# Shaping an antibody interface on orotate phosphoribosyltransferase

The target is orotate phosphoribosyltransferase from Streptomyces avermitilis: MDDVRGALLQQIKDKAVVHGKVTLSSGLEADYYVDLRRITLDGEAAPLVGQVLLDLTADLDFDAVGGLTMGADPVAAAMLHAAAARGRRLDAFVVRKAAKAHGLQRRVEGPEIKGRRVLVVEDTSTTGGSPLTAVEAVREAGAEVVGVATIVDRATGAAEKIEAGAGVPYRFAYDKDELGLD

The starting binder is an antibody Fv: VH: EVQLVESGGGLVQPGRSLRLSCTASGFTLIFQDISWVRQAPGKGLEWVAEIEGYFKFYHTEYAESVKGRFTISRDDSKSIVYLQMNSLRTEDTALYYCTRFPGESVGIFPPGDLGKSVWGKGTTVTVSS VL: DIQMTQSPSSVSASVGDRVTITCRASQSVVDWLNWYQQKPGKAPKLLIYAADKLQSGVPSRFSGSGSGTDFTLTISSLQPEDFASYFCQQDIFAPYTFGGGTKVEME

Binder residues carry the prefix H: for the heavy chain or L: for the light chain, and target residues have no prefix. Numbering runs sequentially along each chain. Every structure and outcome here is a computed prediction, untested by experiment.

In the starting complex, the heavy chain meets a strand and loop running from V22 to S26, a stretch from Y32 to R37, and loop residues including K97, T126 and R154. The light chain lies against R107, K161 and a helix bearing L132, T133 and E136. Each round makes one or two replacements in the parent sequence, meaning the best design so far, and compares the result with it.

## The light chain's helix patch and the S25 loop

Round 1. If we introduce L:V30L + L:F93W, what we see is tighter predicted binding. In CDR-L1, L:V30 only grazes L132 and E136, whereas the longer leucine rests against both. In CDR-L3, L:F93 lies on R107, T133 and E136. Tryptophan keeps R107 and T133 and reaches L68, K97 and A137 in place of E136. Elsewhere, H:E104 gains a hydrogen bond to the T127 backbone.

Larger hydrophobic side chains plausibly fill the space beside the helix better, although neither replacement can take the credit alone. Both enter the parent sequence.

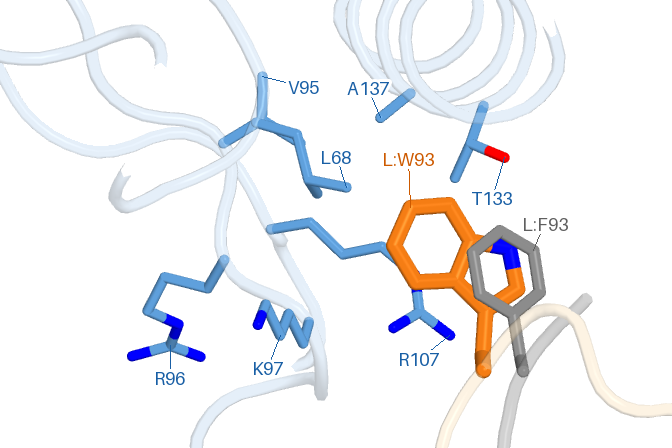
L:F93W is shown with the old side chain in gray, the new one in orange, and target residues including K97, R107, T133 and A137 in blue. Dashes in these pictures mark polar contacts in a single prediction; the discussion ignores those that don't recur across predictions.

Round 2. Introduce H:S105E + L:W32N and what you get is an improvement in modelled binding. H:S105, in CDR-H3, only skims T126 and R154. Glutamate forms hydrogen bonds with the side chain and backbone of S25, while its own backbone bonds to R154. L:W32 rests on G129, but asparagine there finds no lasting partner.

H:R100 and H:D113 give up hydrogen bonds to S25, so that residue partly exchanges partners. Meanwhile H:F57 reaches L41, and L:Q27 bonds to R107. The gain may come from this wider rearrangement as much as from the reach of glutamate. Both replacements are carried forward.

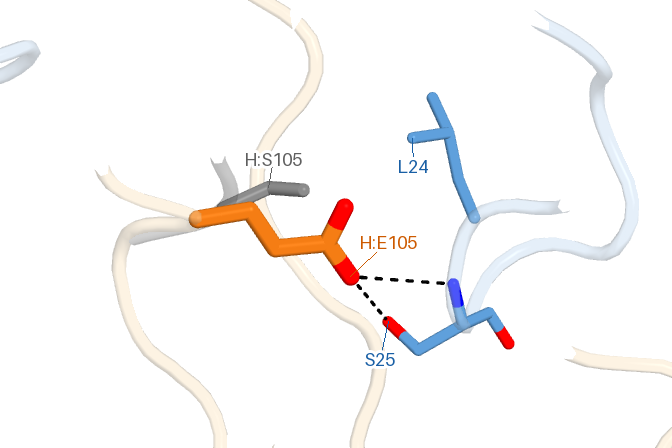
H:S105E is shown beside target residues L24 and S25.

Round 3. We flag L:L30D + L:I92A as probably binding far more loosely than the parent sequence. Aspartate gives up leucine's packing on L132 and E136 and puts a negative charge beside the E136 carboxylate. Alanine is too short to keep the hold that L:I92 has on T133. Across the interface, H:E104 loses hydrogen bonds to S125 and the T126 backbone. Repulsion together with poorer coverage of the helix is a likely explanation, and the parent sequence stands.

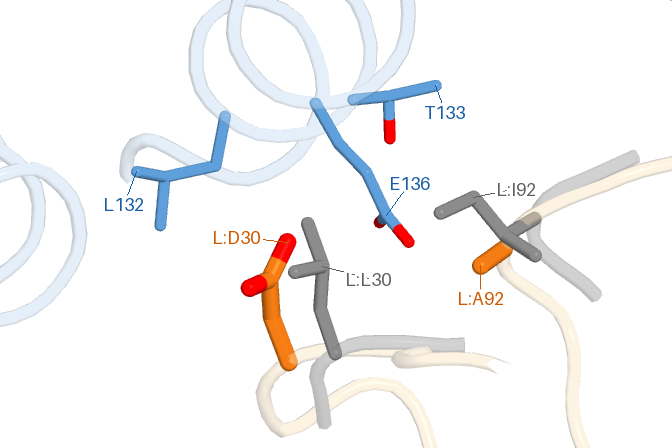
L:L30D + L:I92A is shown with target residues L132, T133 and E136.

## Aromatic side chains along Y32 to R37

Round 4. If we introduce H:F109L + L:L30H, what we see is much looser computed binding. The H:F109 ring, in CDR-H3, lies against Y32, V34 and R154, whereas leucine shifts to L24 and Y33. The more polar histidine at L:30 makes only glancing contact with L132, E136 and G165, and H:E104 again loses its bonds to S125 and T126. Either change in packing could be responsible, and neither replacement is kept.

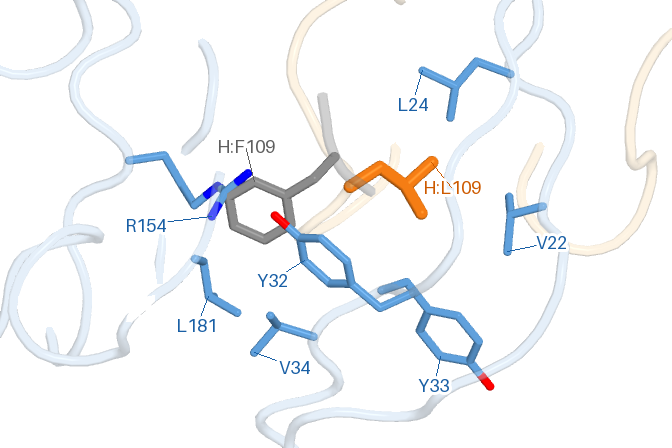
H:F109L is shown among target residues including L24, Y32, Y33, V34 and R154.

Round 5. Introduce H:F31M + H:F55Y and what you get is a steep decline in predicted binding. H:F31, in CDR-H1, spans V22 and Y33, but methionine holds only Y33. H:F55, in CDR-H2, sits on Y33 and D35. Tyrosine leaves Y33 to lie along D35, R37 and D123, with hydrogen bonds to the latter two, and neighboring H:Y54 loses its packing on D35.

New hydrogen bonds need not pay for disturbed packing, because polar groups must shed water to form them. The original rings seem to fit this surface better, and both stay.

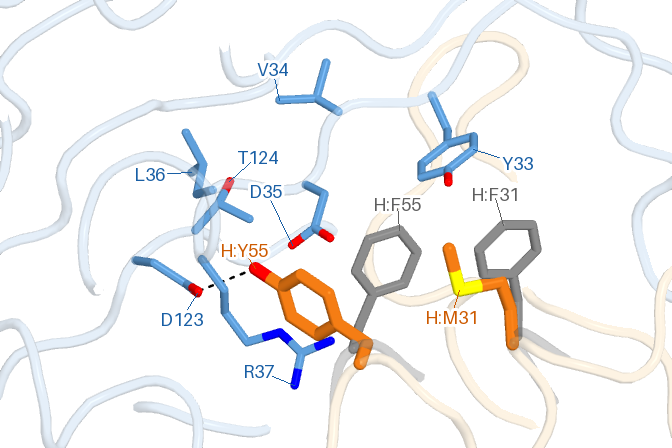
H:F31M + H:F55Y is shown with target residues including Y33, D35, R37 and D123.

## CDR-L3 and the K97 loop

Round 6. We flag L:A94Y as probably binding more tightly than the parent sequence. Alanine already makes a backbone-to-backbone hydrogen bond with K97. Tyrosine preserves it and lays its ring against K97 and A98. Nearby, L:Y96 now packs against K97 and hydrogen-bonds to it, and L:W93 picks up E136.

In exchange, K97 loses its salt bridge with H:E52 and its contact with H:H59. Lysine has a long hydrocarbon stem, and aromatic cover for it may be worth more than that ion pair. As the only replacement in this round, L:A94Y earns the credit and joins the parent sequence.

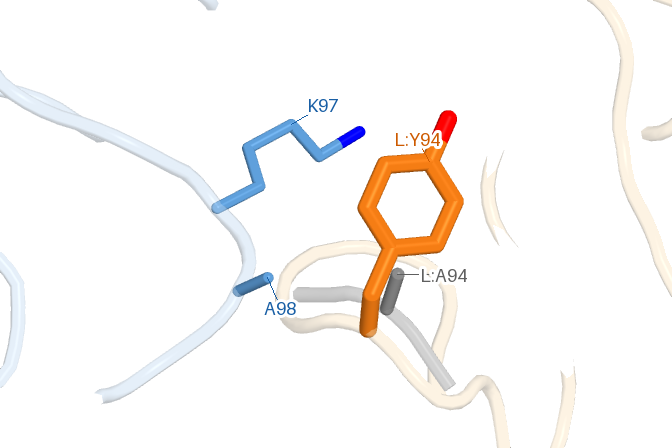
L:A94Y is shown next to target residues K97 and A98.

Round 7. If we introduce L:I92Q + L:Y94E, what we see is looser modelled binding. Glutamine keeps isoleucine's contact with T133 and adds a hydrogen bond. Glutamate retains both the backbone bond to K97 and the packing on K97 and A98, but forms no salt bridge. However, L:W93 slips off A137, and L:Y96 no longer lies against K97. Flexible polar side chains may support this aromatic cluster less well, and the pair is set aside.

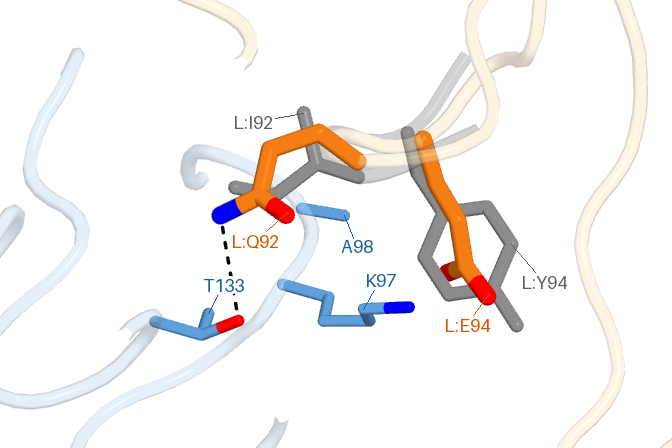
L:I92Q + L:Y94E is shown with target residues K97, A98 and T133.

## CDR-H3 and the CDR-L1 contact at E136

Round 8. Introduce H:D113L + L:L30H and what you get is a decline in expected binding. In the current parent sequence, H:D113 touches L24 and S26 and once more hydrogen-bonds to the side chain and backbone of S25. Leucine is similar in shape but cannot make those bonds, and it keeps only L24. Histidine at L:30 bonds to E136 this time, yet lacks leucine's contact with L132. Both losses are plausible causes, and neither replacement is adopted.

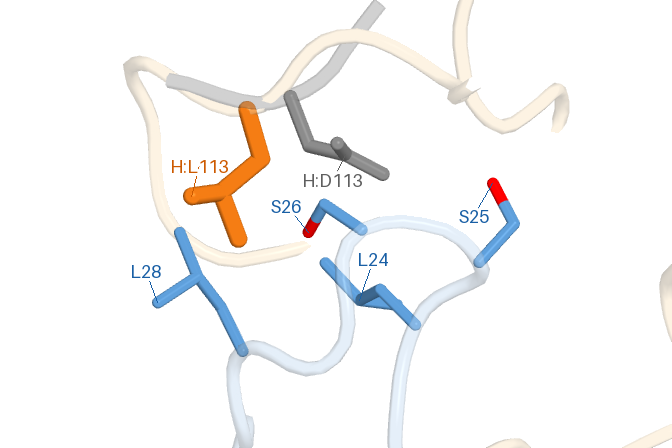
H:D113L is shown beside target residues L24, S25, S26 and L28.

Round 9. We flag H:F109T as probably indistinguishable from the parent sequence in binding. By this stage the ring only brushes Y32, Y33 and R154, and threonine keeps just a faint contact with R154. Hydrogen bonds appear from H:R100 to S25 and from H:E104 to S130. A ring so lightly engaged apparently costs little to remove, though this need not hold for the earlier parent sequence of round 4. With no gain, phenylalanine stays.

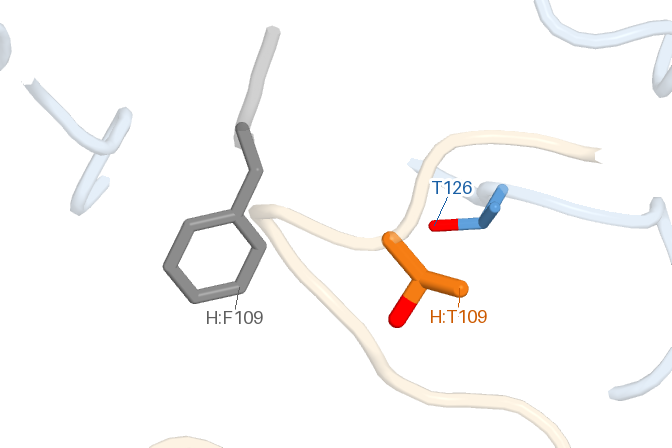
H:F109T is shown near target residue T126, with the old binder laid onto the new pose.

Round 10. If we introduce H:F109W + L:L30D, what we see is far looser predicted binding. Tryptophan engages the target more than phenylalanine does, settling on V22, L24 and Y33. Aspartate again trades leucine's helix packing for a like charge near E136, although L:S28 gains a hydrogen bond to that residue. The resemblance to round 3 casts suspicion on L:L30D, but it is not tested alone. The parent sequence is unchanged.

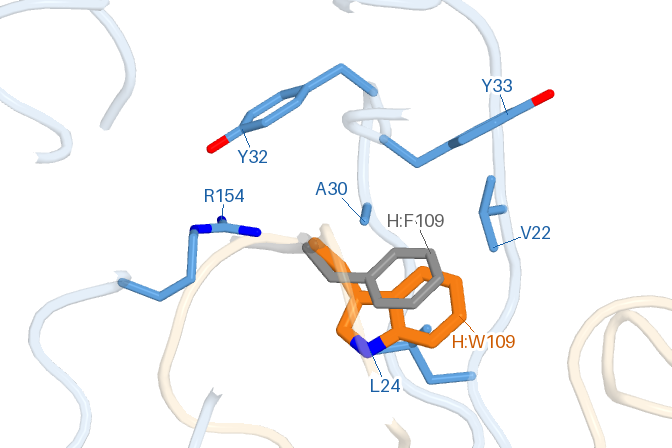
H:F109W is shown among target residues including V22, L24, Y32 and Y33.

Round 11. Introduce H:I108P and what you get is no real shift in computed binding. Isoleucine makes scant contact with Y33 and R154. Proline nestles against V34, T124 and R154 and forms a backbone hydrogen bond to R154, while H:E105 gains bonds to S125 and the S130 backbone. These added contacts do not explain the flat outcome, and the replacement is not retained.

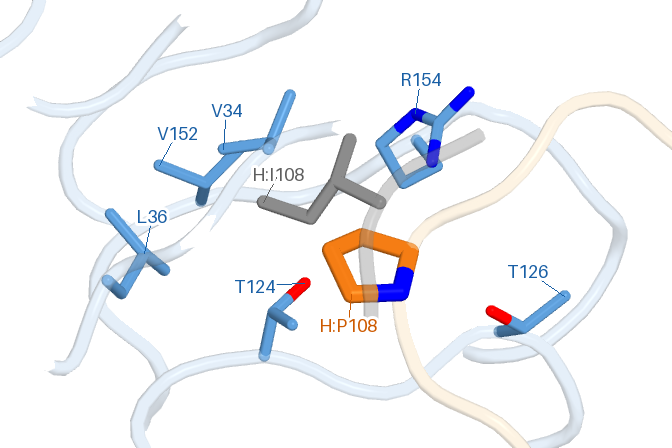
H:I108P is shown with target residues including V34, T124 and R154.

## The heavy chain around S25 and R37

Round 12. We flag H:F27Y + L:D91Q as probably binding about as well as the parent sequence. H:F27, in CDR-H1, skims T23, L24 and S25, and tyrosine sits more closely on T23 and S25. At L:91, in CDR-L3, aspartate and glutamine both hardly reach K97. These look like peripheral positions that tolerate related side chains, and the parent sequence stands.

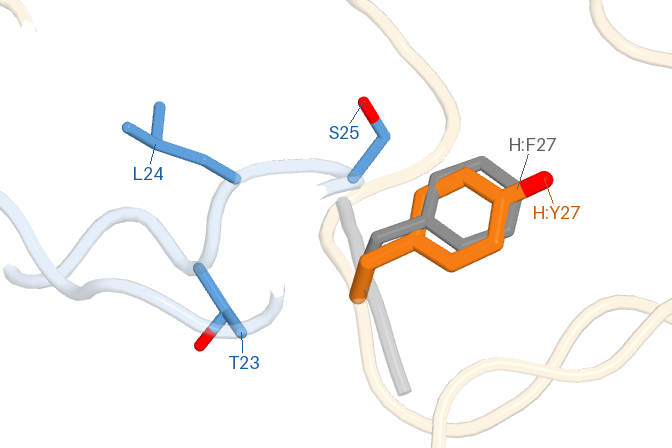
H:F27Y is shown beside target residues T23, L24 and S25.

Round 13. If we introduce H:F55N + H:F57Q, what we see is looser predicted binding. Asparagine loses the packing of H:F55 on Y33 and D35 and merely grazes R37. H:F57 covers R37, L41 and M70, of which glutamine keeps only M70. As in round 5, H:Y54 also comes away from D35. Amides probably cannot substitute for the broad nonpolar faces of these CDR-H2 rings, and both phenylalanines remain.

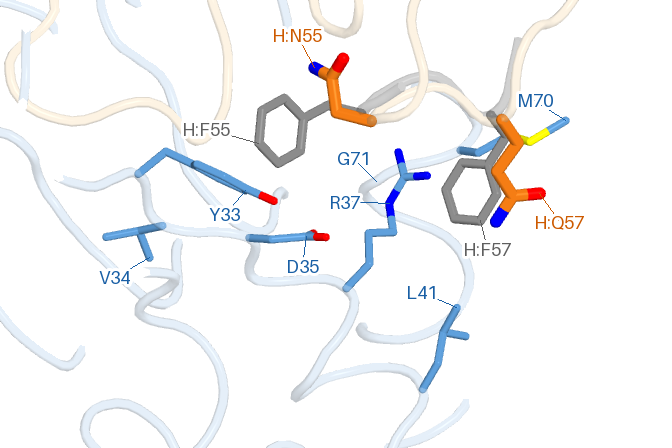
H:F55N + H:F57Q is shown with target residues including Y33, D35, R37, L41 and M70.

Round 14. Introduce H:G26N + H:G115N and what you get is essentially unchanged modelled binding. Position H:26, in CDR-H1, stays at the fringe near T23 with either residue. In CDR-H3, H:G115 scarcely meets S25, whereas asparagine hydrogen-bonds to its side chain and backbone. H:F109 also gains contact with V22. S25 already has polar partners, so another may add little. Neither replacement is kept.

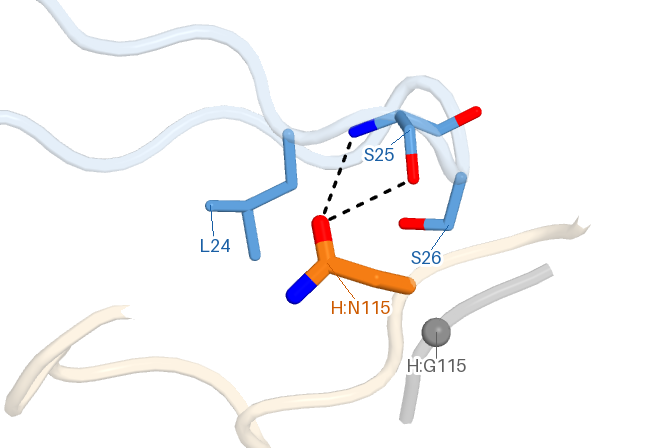
H:G115N is shown next to target residues L24, S25 and S26.

Round 15. We flag H:Q32E as probably level with the parent sequence in binding. This CDR-H1 residue has only a passing contact with S25, whether it is an amide or a carboxylate. The new charge presumably finds little to attract or repel, and glutamine stays.

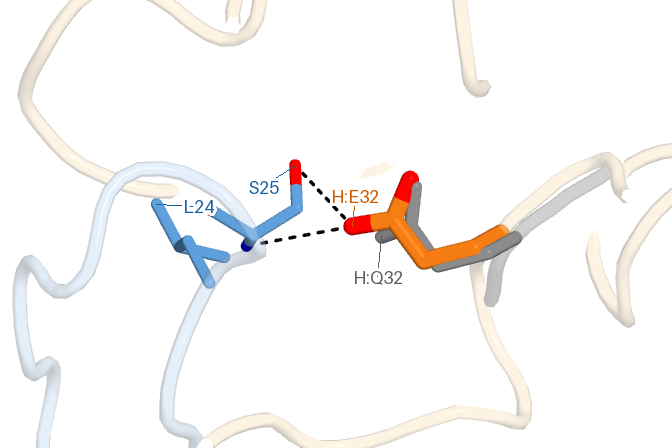
H:Q32E is shown near target residues L24 and S25.

## The interface as a whole

The best design is the one from round 6, carrying H:S105E + L:V30L + L:W32N + L:F93W + L:A94Y. It is predicted to bind far better than the starting design, and its interface is modelled with confidence.

Its sequence is: VH: EVQLVESGGGLVQPGRSLRLSCTASGFTLIFQDISWVRQAPGKGLEWVAEIEGYFKFYHTEYAESVKGRFTISRDDSKSIVYLQMNSLRTEDTALYYCTRFPGEEVGIFPPGDLGKSVWGKGTTVTVSS VL: DIQMTQSPSSVSASVGDRVTITCRASQSVLDNLNWYQQKPGKAPKLLIYAADKLQSGVPSRFSGSGSGTDFTLTISSLQPEDFASYFCQQDIWYPYTFGGGTKVEME

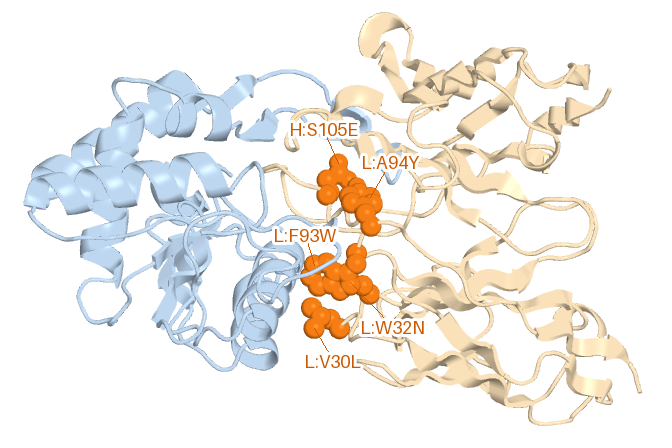
The whole final complex is shown with the target in pale blue, the binder in pale orange, and the side chains that differ from the start as orange spheres.

On the light chain, the predictions favor hydrophobic cover for the helix: leucine at L:30 against L132 and E136, isoleucine at L:92 against T133, and tryptophan at L:93 stretching from the helix to K97 and R107. Tyrosine at L:94, covering K97 together with L:Y96, is the only gain traced to a single replacement. L:D31 supplies a salt bridge to K161.

On the heavy chain, they favor phenylalanines at H:31, H:55 and H:57 over the surface formed by V22, Y33, D35, R37, L41 and M70. The serine- and threonine-rich loops take hydrogen-bonding partners, with H:R100, H:E105 and H:D113 at S25, and H:E104 at T126 and T127.

The predictions disfavor aspartate or histidine at L:30, small or polar residues at L:92, glutamate at L:94, leucine at H:113 and replacement of those three phenylalanines, although each warning rests on paired replacements. The variants tried at H:26, H:27, H:32, H:108, H:109, H:115 and L:91 bring no predicted gain. Overall, they favor preserving well-fitted nonpolar packing over trading it for extra hydrogen bonds.